The target is proteasome assembly chaperone 3 from a Candidatus Bathyarchaeota archaeon.

Target sequence: MPFGMEPKIRCETLSKQGRTFTVYLLELENAVVSFFFEEGGPKLGTLALALPKASLQPPGLGGSSILLGYKNVNITRILAEYLSSRYGKLSLTSVFLQKEADFEAERSLLELAKTLK

Starting minibinder: SKKEIKKIEEAIKLVKKIRKSVEDGGDDDFIDKELEKLLKRFEKMGMSPSFLKRLKRLVKEIKKVKDDKKARLSLLQQLILRLEVFLDQQEDNQ

Here is the predicted structure of the unmutated complex.
């Protein structure tokens, strides 16, 4: 490896209303790969793919696909789209929760994604 | 601009009020009319055709599930989250 560079792995945690969520984000030259999970360690959950858009106005309104899983699909797609738009790269985003997300969990996950700035 | 950001914030507050009305068992026809007014507000704000097309699709889905309170609330939550993402991006451009 001529550069000795490893991809940066970022970790952020957010606790709200008795629930704790963690994200690991791996930024590659051409993609971001992220894992959102609840307490109990990282697990692969519902997986979404989002591609970057030329316009910033569509982010969050589409442009993603579910590759795996059937739980929490709406928030998983939203997170993938958000991260793809923010980083200008393809996003692979995984969400694994102990229970299906309610409204507050979805907001907490989005707030957690925003801390990766 | 700060004026556009405030308009988006006001729109988010309106969707949250609509969600609260659905939670409280409000009249479905009135709620659907409020959703149409929201669409017209975004049209006047000069949003891109792509944004408006996708927003119209989401509002249509909300109207289609009129008799399913849980489904309406879930779609309204999705609309709120997507608008909050849009607002965050506008604030980053300030």
């Amino acid at each position: 490896m001529p550069f000795g560079m490893e991809p940066k792995i970022r970790c952020e945690t957010l606790s709200k209303q008795g629930r704790t969520f963690t994200v690991y984000l791996l930024e590659l030259e051409n993609a971001v790969v992220s894992f959102f999970f609840e307490e109990g360690g990282p697990k692969l959950g519902t997986l979404a793919l989002a591609l970057p858009k030329a316009s910033l106005q569509p982010p969050g309104l589409g442009g993603s696909s579910i590759l795996l899983g059937y739980k929490n699909v709406n928030i998983t797609r939203i997170l993938a789209e958000y991260l793809s738009s923010r980083y200008g790269k393809l996003s692979l985003t995984s969400v694994f929760l102990q229970k299906e997300a309610d409204f507050e969990a979805e907001r907490s996950l989005l707030e957690l994604a925003k801390t990766l700035k | 601009s700060k004026k556009e950001i405030k308009k988006i914030e006001e729109a988010i507050k309106l969707v949250k009020k609509i969600r609260k009305s659905v939670e409280d068992g409000g009249d479905d026809d009135f709620i659907d009319k409020e959703l149409e007014k929201l669409l017209k507000r975004f049209e006047k704000m000069g949003m891109s055709p792509s944004f408006l097309k996708r927003l119209k699709r989401l509002v249509k889905e909300i109207k289609k599930v009129k008799d399913d309170k849980k489904a309406r609330l879930s779609l309204l939550q999705q609309l709120i989250l997507r608008l909050e993402v849009f607002l965050d991006q506008q604030e980053d451009n300030q």

All structures and binding changes here were predicted by a computational model, and none was measured.

The first step combined R54W in the binder's third helix with D88Q in its fourth. R54 had rested on the target's L61, near the like charge of target K53, and D88 had touched target K114. Predicted binding was essentially unchanged, so the starting design remained the running best. The tryptophan reached P58 as well as L61, and the glutamine still touched K114. Either both replacements mattered little or their effects cancelled.

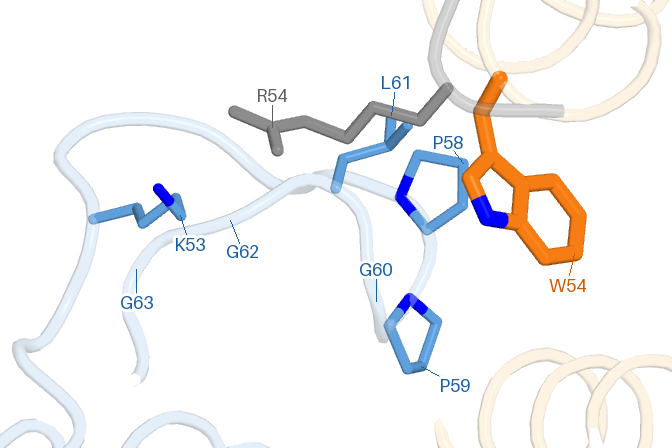
R54W beside target K53, P58 and L61, with the old side chain in gray, the new one in orange and target residues in blue. The close-ups each come from a single predicted structure, whose polar contacts are dashed; the discussion ignores those that don't recur across predictions.

Next came F51W in helix 3 and V85P in helix 4. F51 had lain against target L61, and V85 against target Y82 and L110. Predicted binding was greatly reduced, and the model could not place the binder reliably. Proline lacks the backbone NH that a helix needs for hydrogen bonding, making it the likelier culprit, though the bulky tryptophan may have contributed.

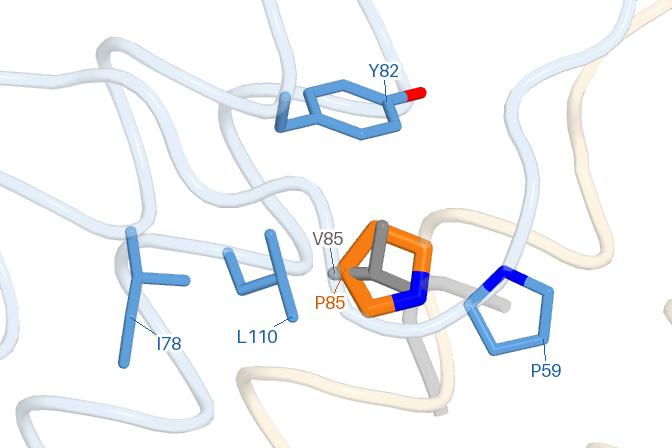
V85P with target P59, I78, Y82 and L110.

K53A and Q77A shortened two binder side chains. The binder's K53, in helix 3, had no consistent target contact, while Q77 in helix 4 touched target F103 and hydrogen-bonded to its backbone. Predicted binding improved, and this became the running best. A77 still touched F103, and the binder shifted: its I80 reached F103 too, and its R54 gained a hydrogen bond to the backbone of target G62 and a salt bridge with target E81. A smaller residue at 77 may have let the helix settle better, although the two replacements were not separated.

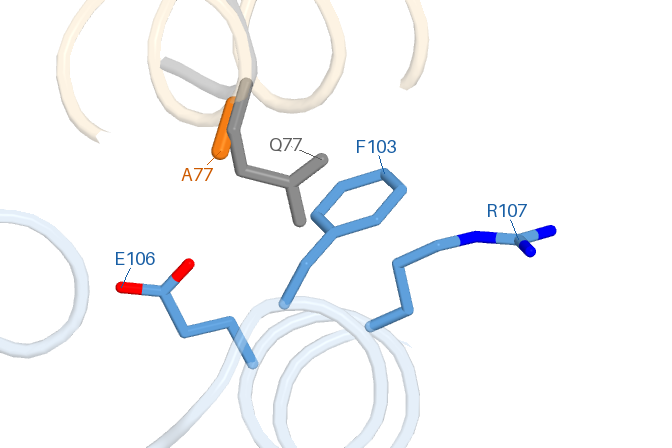
Q77A with target F103, E106 and R107.

The following step put aromatic rings at both of those helix 4 positions, with A77Y and I80F. Each old residue had been in contact with target F103. The result was a large reduction in predicted binding, with no dependable arrangement of the complex. Rings can stack well on phenylalanine, but there was probably too little room for this pair.

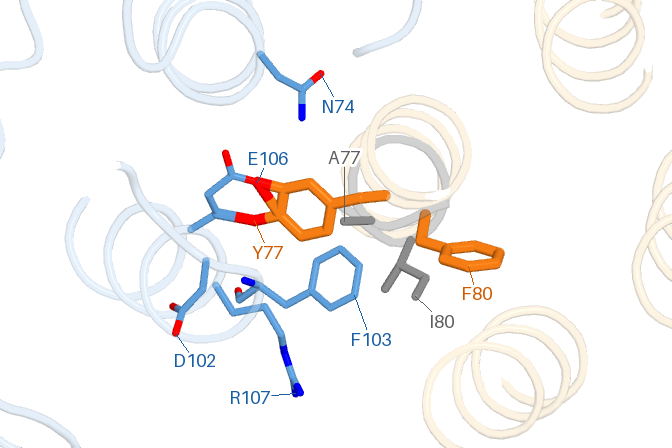
A77Y and I80F with target N74, D102, F103, E106 and R107.

R54L was then paired with A77F. The binder's R54 had bonded to the target's G62 backbone and E81, and A77 had sat against target F103. Predicted binding was sharply reduced, leaving the pose uncertain. Leucine can make neither of the arginine's polar bonds, but tryptophan had been tolerated there in the starting design, so crowding at 77 seemed the stronger suspect.

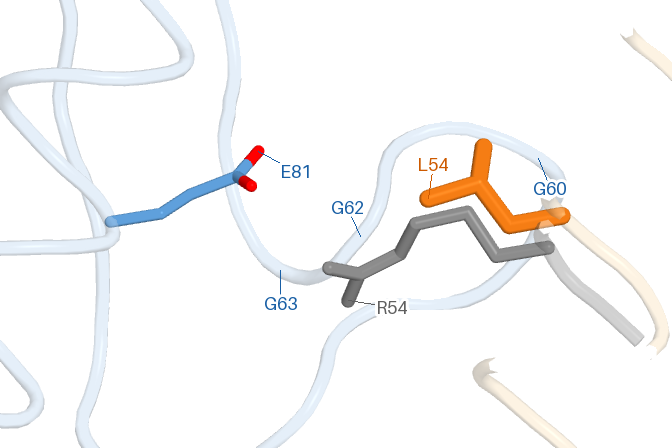
R54L with target G60, G62, G63 and E81.

Q78Y, in helix 4, replaced a glutamine that touched and hydrogen-bonded to target N74. This reduced predicted binding. The tyrosine lay against N74 and target I78 without the hydrogen bond, and binder R54 lost its bond to the G62 backbone while gaining contact with L61. The added nonpolar contact apparently did not make up for the lost polar ones.

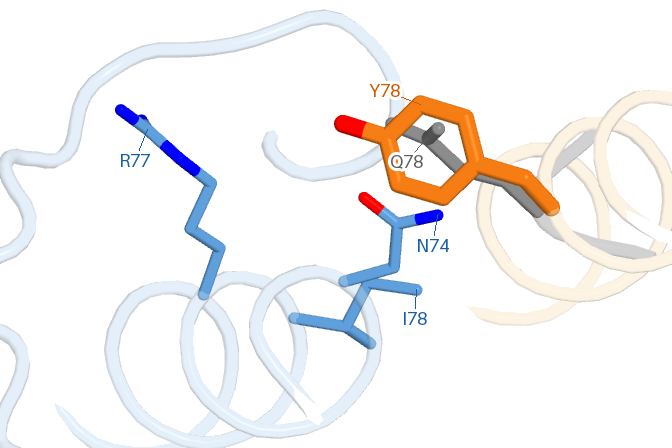
Q78Y with target N74, R77 and I78.

Another step joined R19Y in helix 1 to D88V. The binder's R19 had leaned on target F103, and its D88 on target K114. Predicted binding was reduced. Y19 stayed on F103, but V88 touched target Y82 instead of K114. As the pose shifted, binder R54 and R82 came against target L61, and R54 lost its bonds to G62 and E81. Those losses may explain the result, though neither replacement could be singled out.

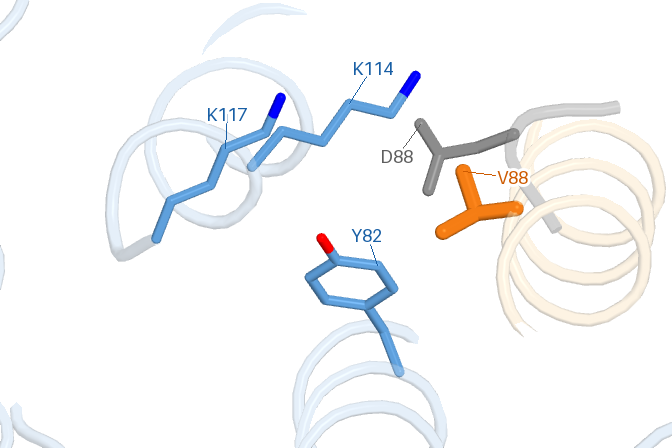
D88V with target Y82, K114 and K117.

The same binder positions were changed again with R19K and D88A, starting from the arginine on target F103 and the aspartate on target K114. Here too predicted binding was reduced. The lysine kept the F103 contact, the alanine only grazed Y82 and K114, and binder R54 lost its bond to G62. Together with the tolerated glutamine, this hinted that 88 suited a polar side chain able to reach K114, but R19 had changed in both weaker variants.

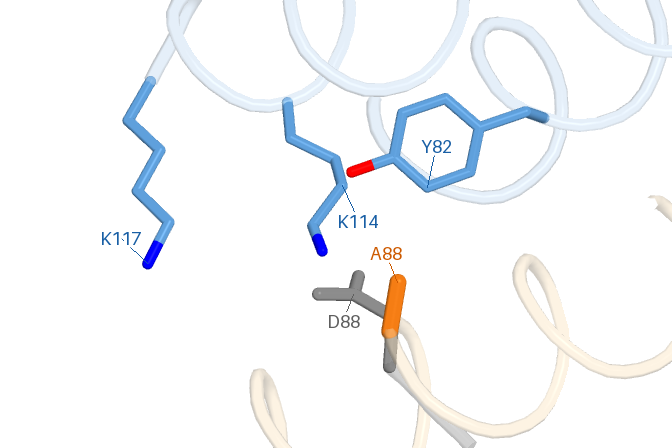
D88A with target Y82, K114 and K117.

I80V removed a single carbon from a binder residue resting on target F103. Predicted binding was reduced, so the isoleucine stayed. Valine still touched F103, and binder D88 even gained a salt bridge with target R86. The contacts did not explain the loss, though valine may have covered the ring less fully.

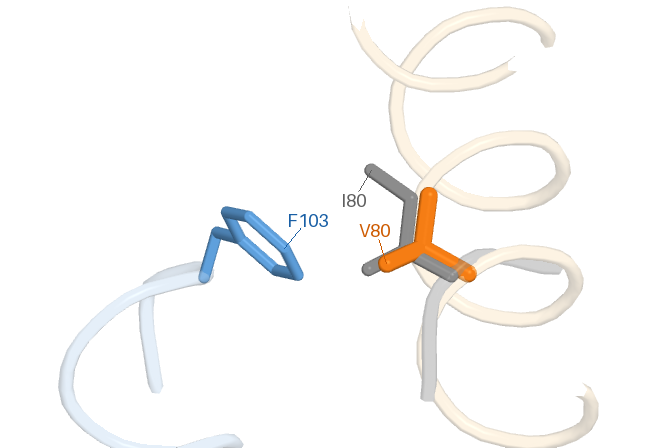
I80V with target F103.

Q78N and L81A trimmed two residues in helix 4. Q78 had hydrogen-bonded to target N74, and L81 had nestled among target I78, F103, E106 and R107. Predicted binding was heavily reduced, and no trustworthy pose emerged. Alanine would leave most of the leucine's space empty, and asparagine might fall short of N74; either could have hurt.

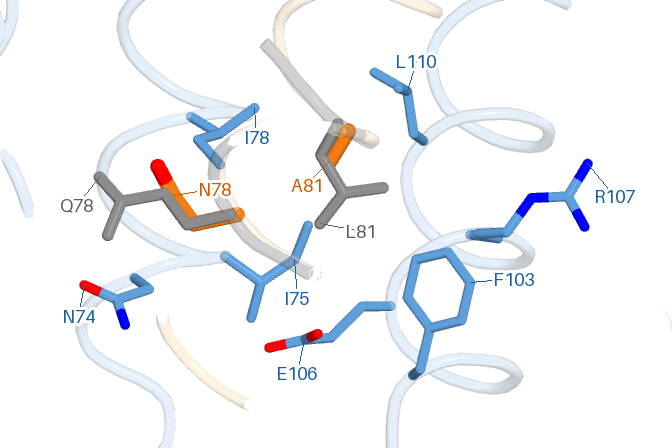
L81A and Q78N laid onto the earlier design's pose, with target N74, I78, F103, E106, R107 and L110.

E84R and D92E came next, both in helix 4. E84 had formed a salt bridge with target R107, whereas D92 had no regular partner on the target. The pair reduced predicted binding. R84 lost the bridge and sat near the like charge of target K114, while E92 only brushed target R86. Reversing a charge in front of this basic stretch of the target was the probable cause.

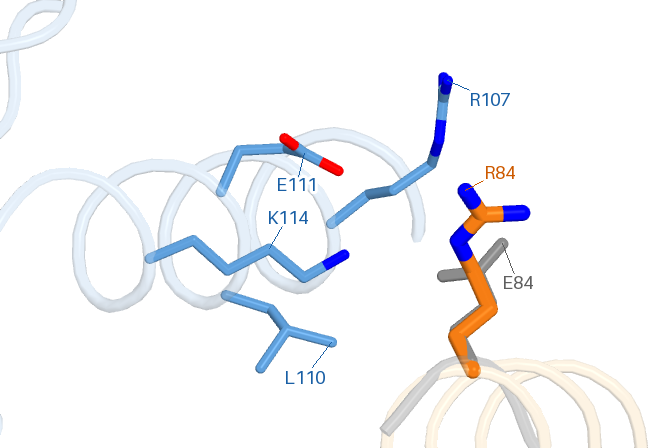
E84R with target R107, L110, E111 and K114.

With I80Q, the binder's isoleucine against target F103 gave way to a polar residue. Predicted binding was again reduced. Glutamine kept the contact, and binder K16 no longer sat near the like charge of target R107, which should if anything have helped. Taken with the valine result, this suggested that F103 preferred a partner with isoleucine's size and hydrophobicity.

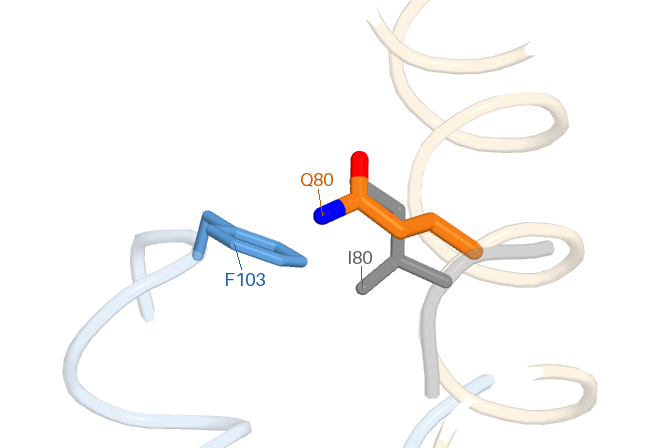
I80Q with target F103.

L81V changed only the binder leucine lodged among target I78, F103, E106 and R107. The reduction in predicted binding was large, and the model found no convincing placement. Valine is hydrophobic too, but it is shorter, branches nearer the backbone and favors helices less. Hydrophobicity alone was evidently not enough here, and leucine's reach and shape probably mattered.

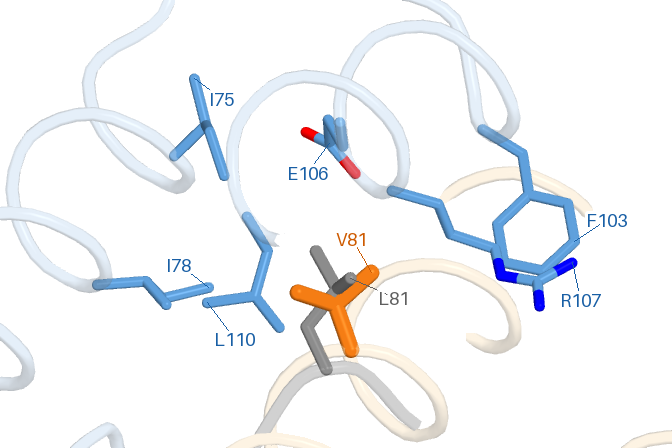
L81V with target I78, F103, E106, R107 and L110.

I80V then returned alongside L81F. Both original binder residues had touched target F103, with L81 also meeting I78, E106 and R107. Predicted binding was greatly reduced, and the complex could not be modelled with confidence. Since I80V alone had cost less, the phenylalanine likely added to the damage, perhaps by overfilling a space that fitted leucine.

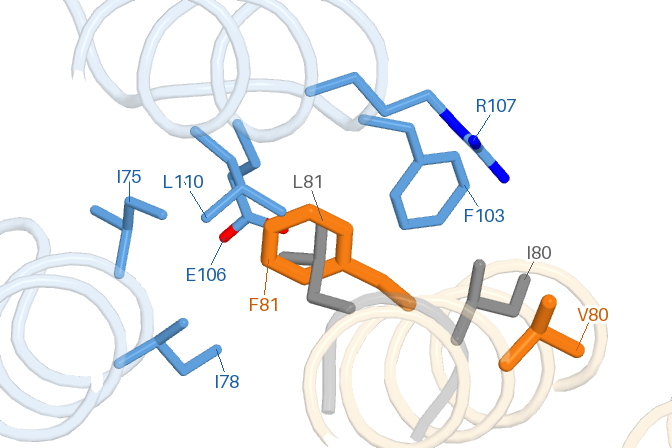
L81F and I80V with target I78, F103, E106, R107 and L110.

A77K put a long, charged side chain where the binder's alanine met target F103. Predicted binding was strongly reduced, with no settled pose. Although target E106 was nearby as a possible partner, lysine probably did not fit. This single replacement supported what the glutamine, tyrosine and phenylalanine variants had suggested: position 77 did best when small.

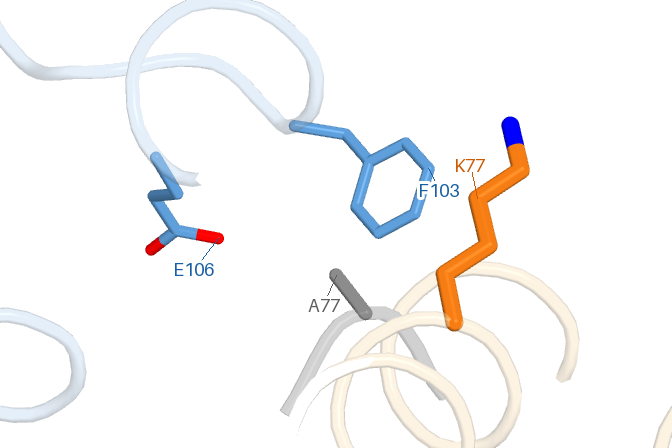
A77K with target F103 and E106.

R82M altered a helix 4 arginine that lay along target I78 and formed a salt bridge with target E81. It greatly reduced predicted binding and left the binder's position unresolved. Methionine offers a similarly flexible nonpolar stem but no charge, so the arginine's charged tip was probably important for holding this pose.

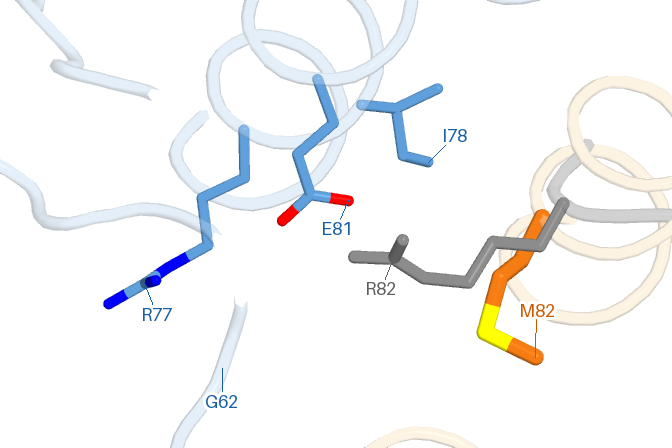
R82M with target G62, R77, I78 and E81.

L81D and R82E made two neighboring binder residues acidic. L81 had contacted target I78, F103, E106 and R107, and R82 had contacted target I78 and E81. Predicted binding was reduced, though less than with L81V or R82M. The binder adopted a different pose, in which D81 formed a salt bridge with target R107 and E82 just reached target L110. That alternative may have softened the loss, but it did not show that acids suited the original site.

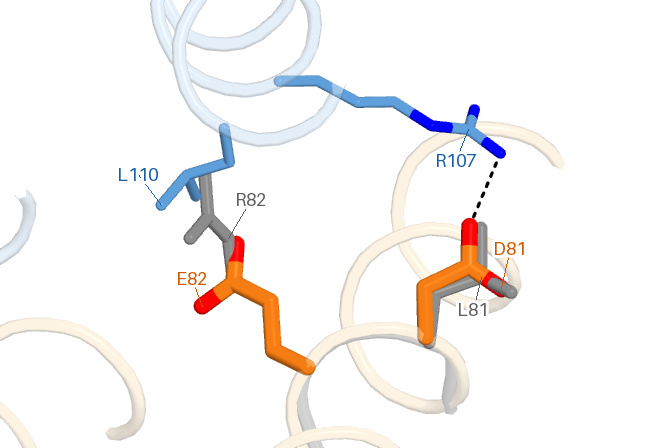
L81D and R82E with target R107 and L110, the old binder laid onto the new pose.

V85A and Q89L were tried together in helix 4. V85 had touched target Y82 and L110, and Q89 had hydrogen-bonded to target S85. Predicted binding was improved, giving a new running best. A85 met target P59 and L110, while L89 spread across target P59, Y82, S85 and R86. The pose shifted, bringing binder F51 against target P58 and L61, and R54 against L61 at the expense of its bonds to G62 and E81. The smaller residue may have made room for broader hydrophobic contact by the leucine, but neither replacement was tested alone.

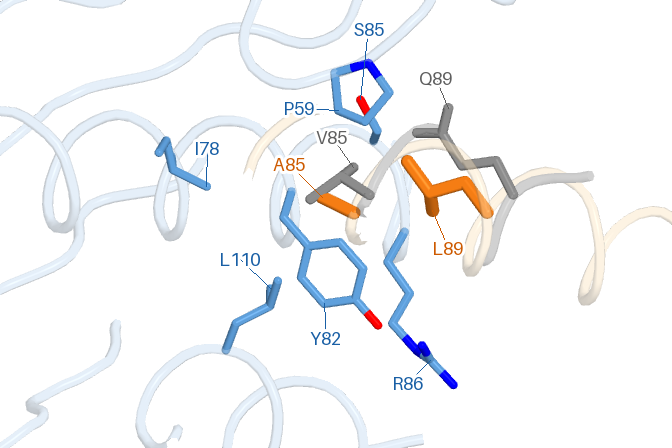
Q89L and V85A with target P59, I78, Y82, S85, R86 and L110.

F51Y added a hydroxyl to the helix 3 ring that now rested on target P58 and L61. Predicted binding was greatly improved, and the replacement was kept. The tyrosine touched target K53, Q57, L61 and G62 and hydrogen-bonded to the G62 backbone. The backbone of binder S48 also bonded to target Q57, and binder N93 reached target L56. Glycine leaves its backbone accessible, so the hydroxyl probably helped pin this loop while the ring kept its hydrophobic contact.

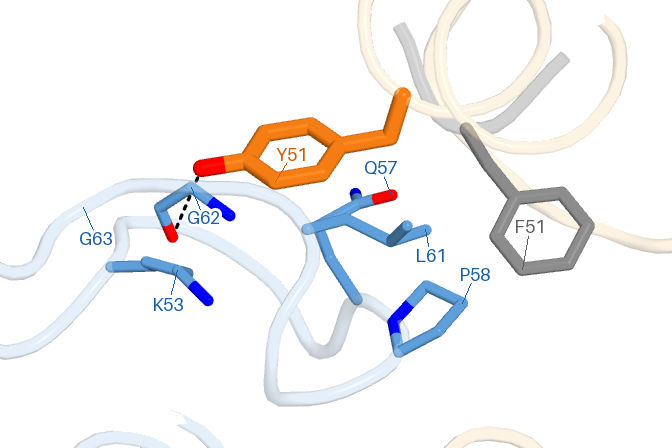
F51Y with target K53, Q57, P58, L61, G62 and G63.

That design was the best overall, carrying F51Y, K53A, Q77A, V85A and Q89L. Its predicted binding was greatly improved over the start, and its interface was modelled with confidence.

Final sequence: SKKEIKKIEEAIKLVKKIRKSVEDGGDDDFIDKELEKLLKRFEKMGMSPSYLARLKRLVKEIKKVKDDKKARLSLLAQLILRLEAFLDLQEDNQ

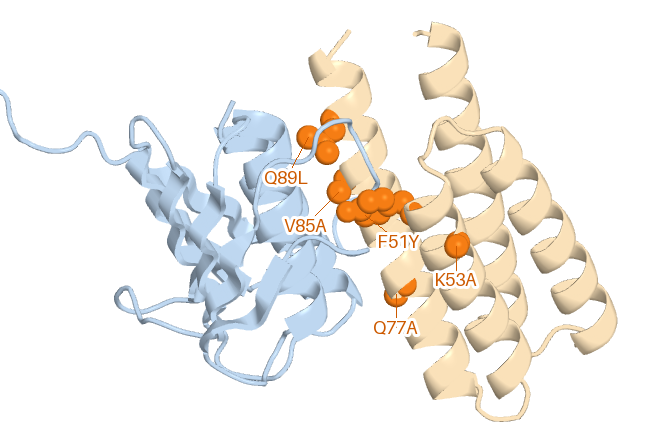
The whole final complex, with the target in pale blue, the binder in pale orange and side chains that differ from the start as orange spheres.

For this target, the predictions favored a closely fitted binder helix 4. They preferred leucine at 81 among target I78, F103, E106 and R107, with a small alanine at 77 and isoleucine at 80 against F103. Arginine was favored at 82, where it ended up on target I78 and bonded to the G60 backbone, and so was glutamine at 78 near target N74 and E106. With less certainty, they favored an acid at 84 facing target R107 and a polar residue at 88 facing K114.

On the target's loop from L56 to G62, the predictions favored tyrosine at binder position 51, offering both a ring and a backbone hydrogen bond. Alanine at 85 and leucine at 89 were favored as a pair around target P59. The things to avoid, by these predictions, were long or bulky residues at 77, smaller or polar ones at 80, any of the tested departures from L81 or R82, and probably a positive charge at 84 or a proline within helix 4.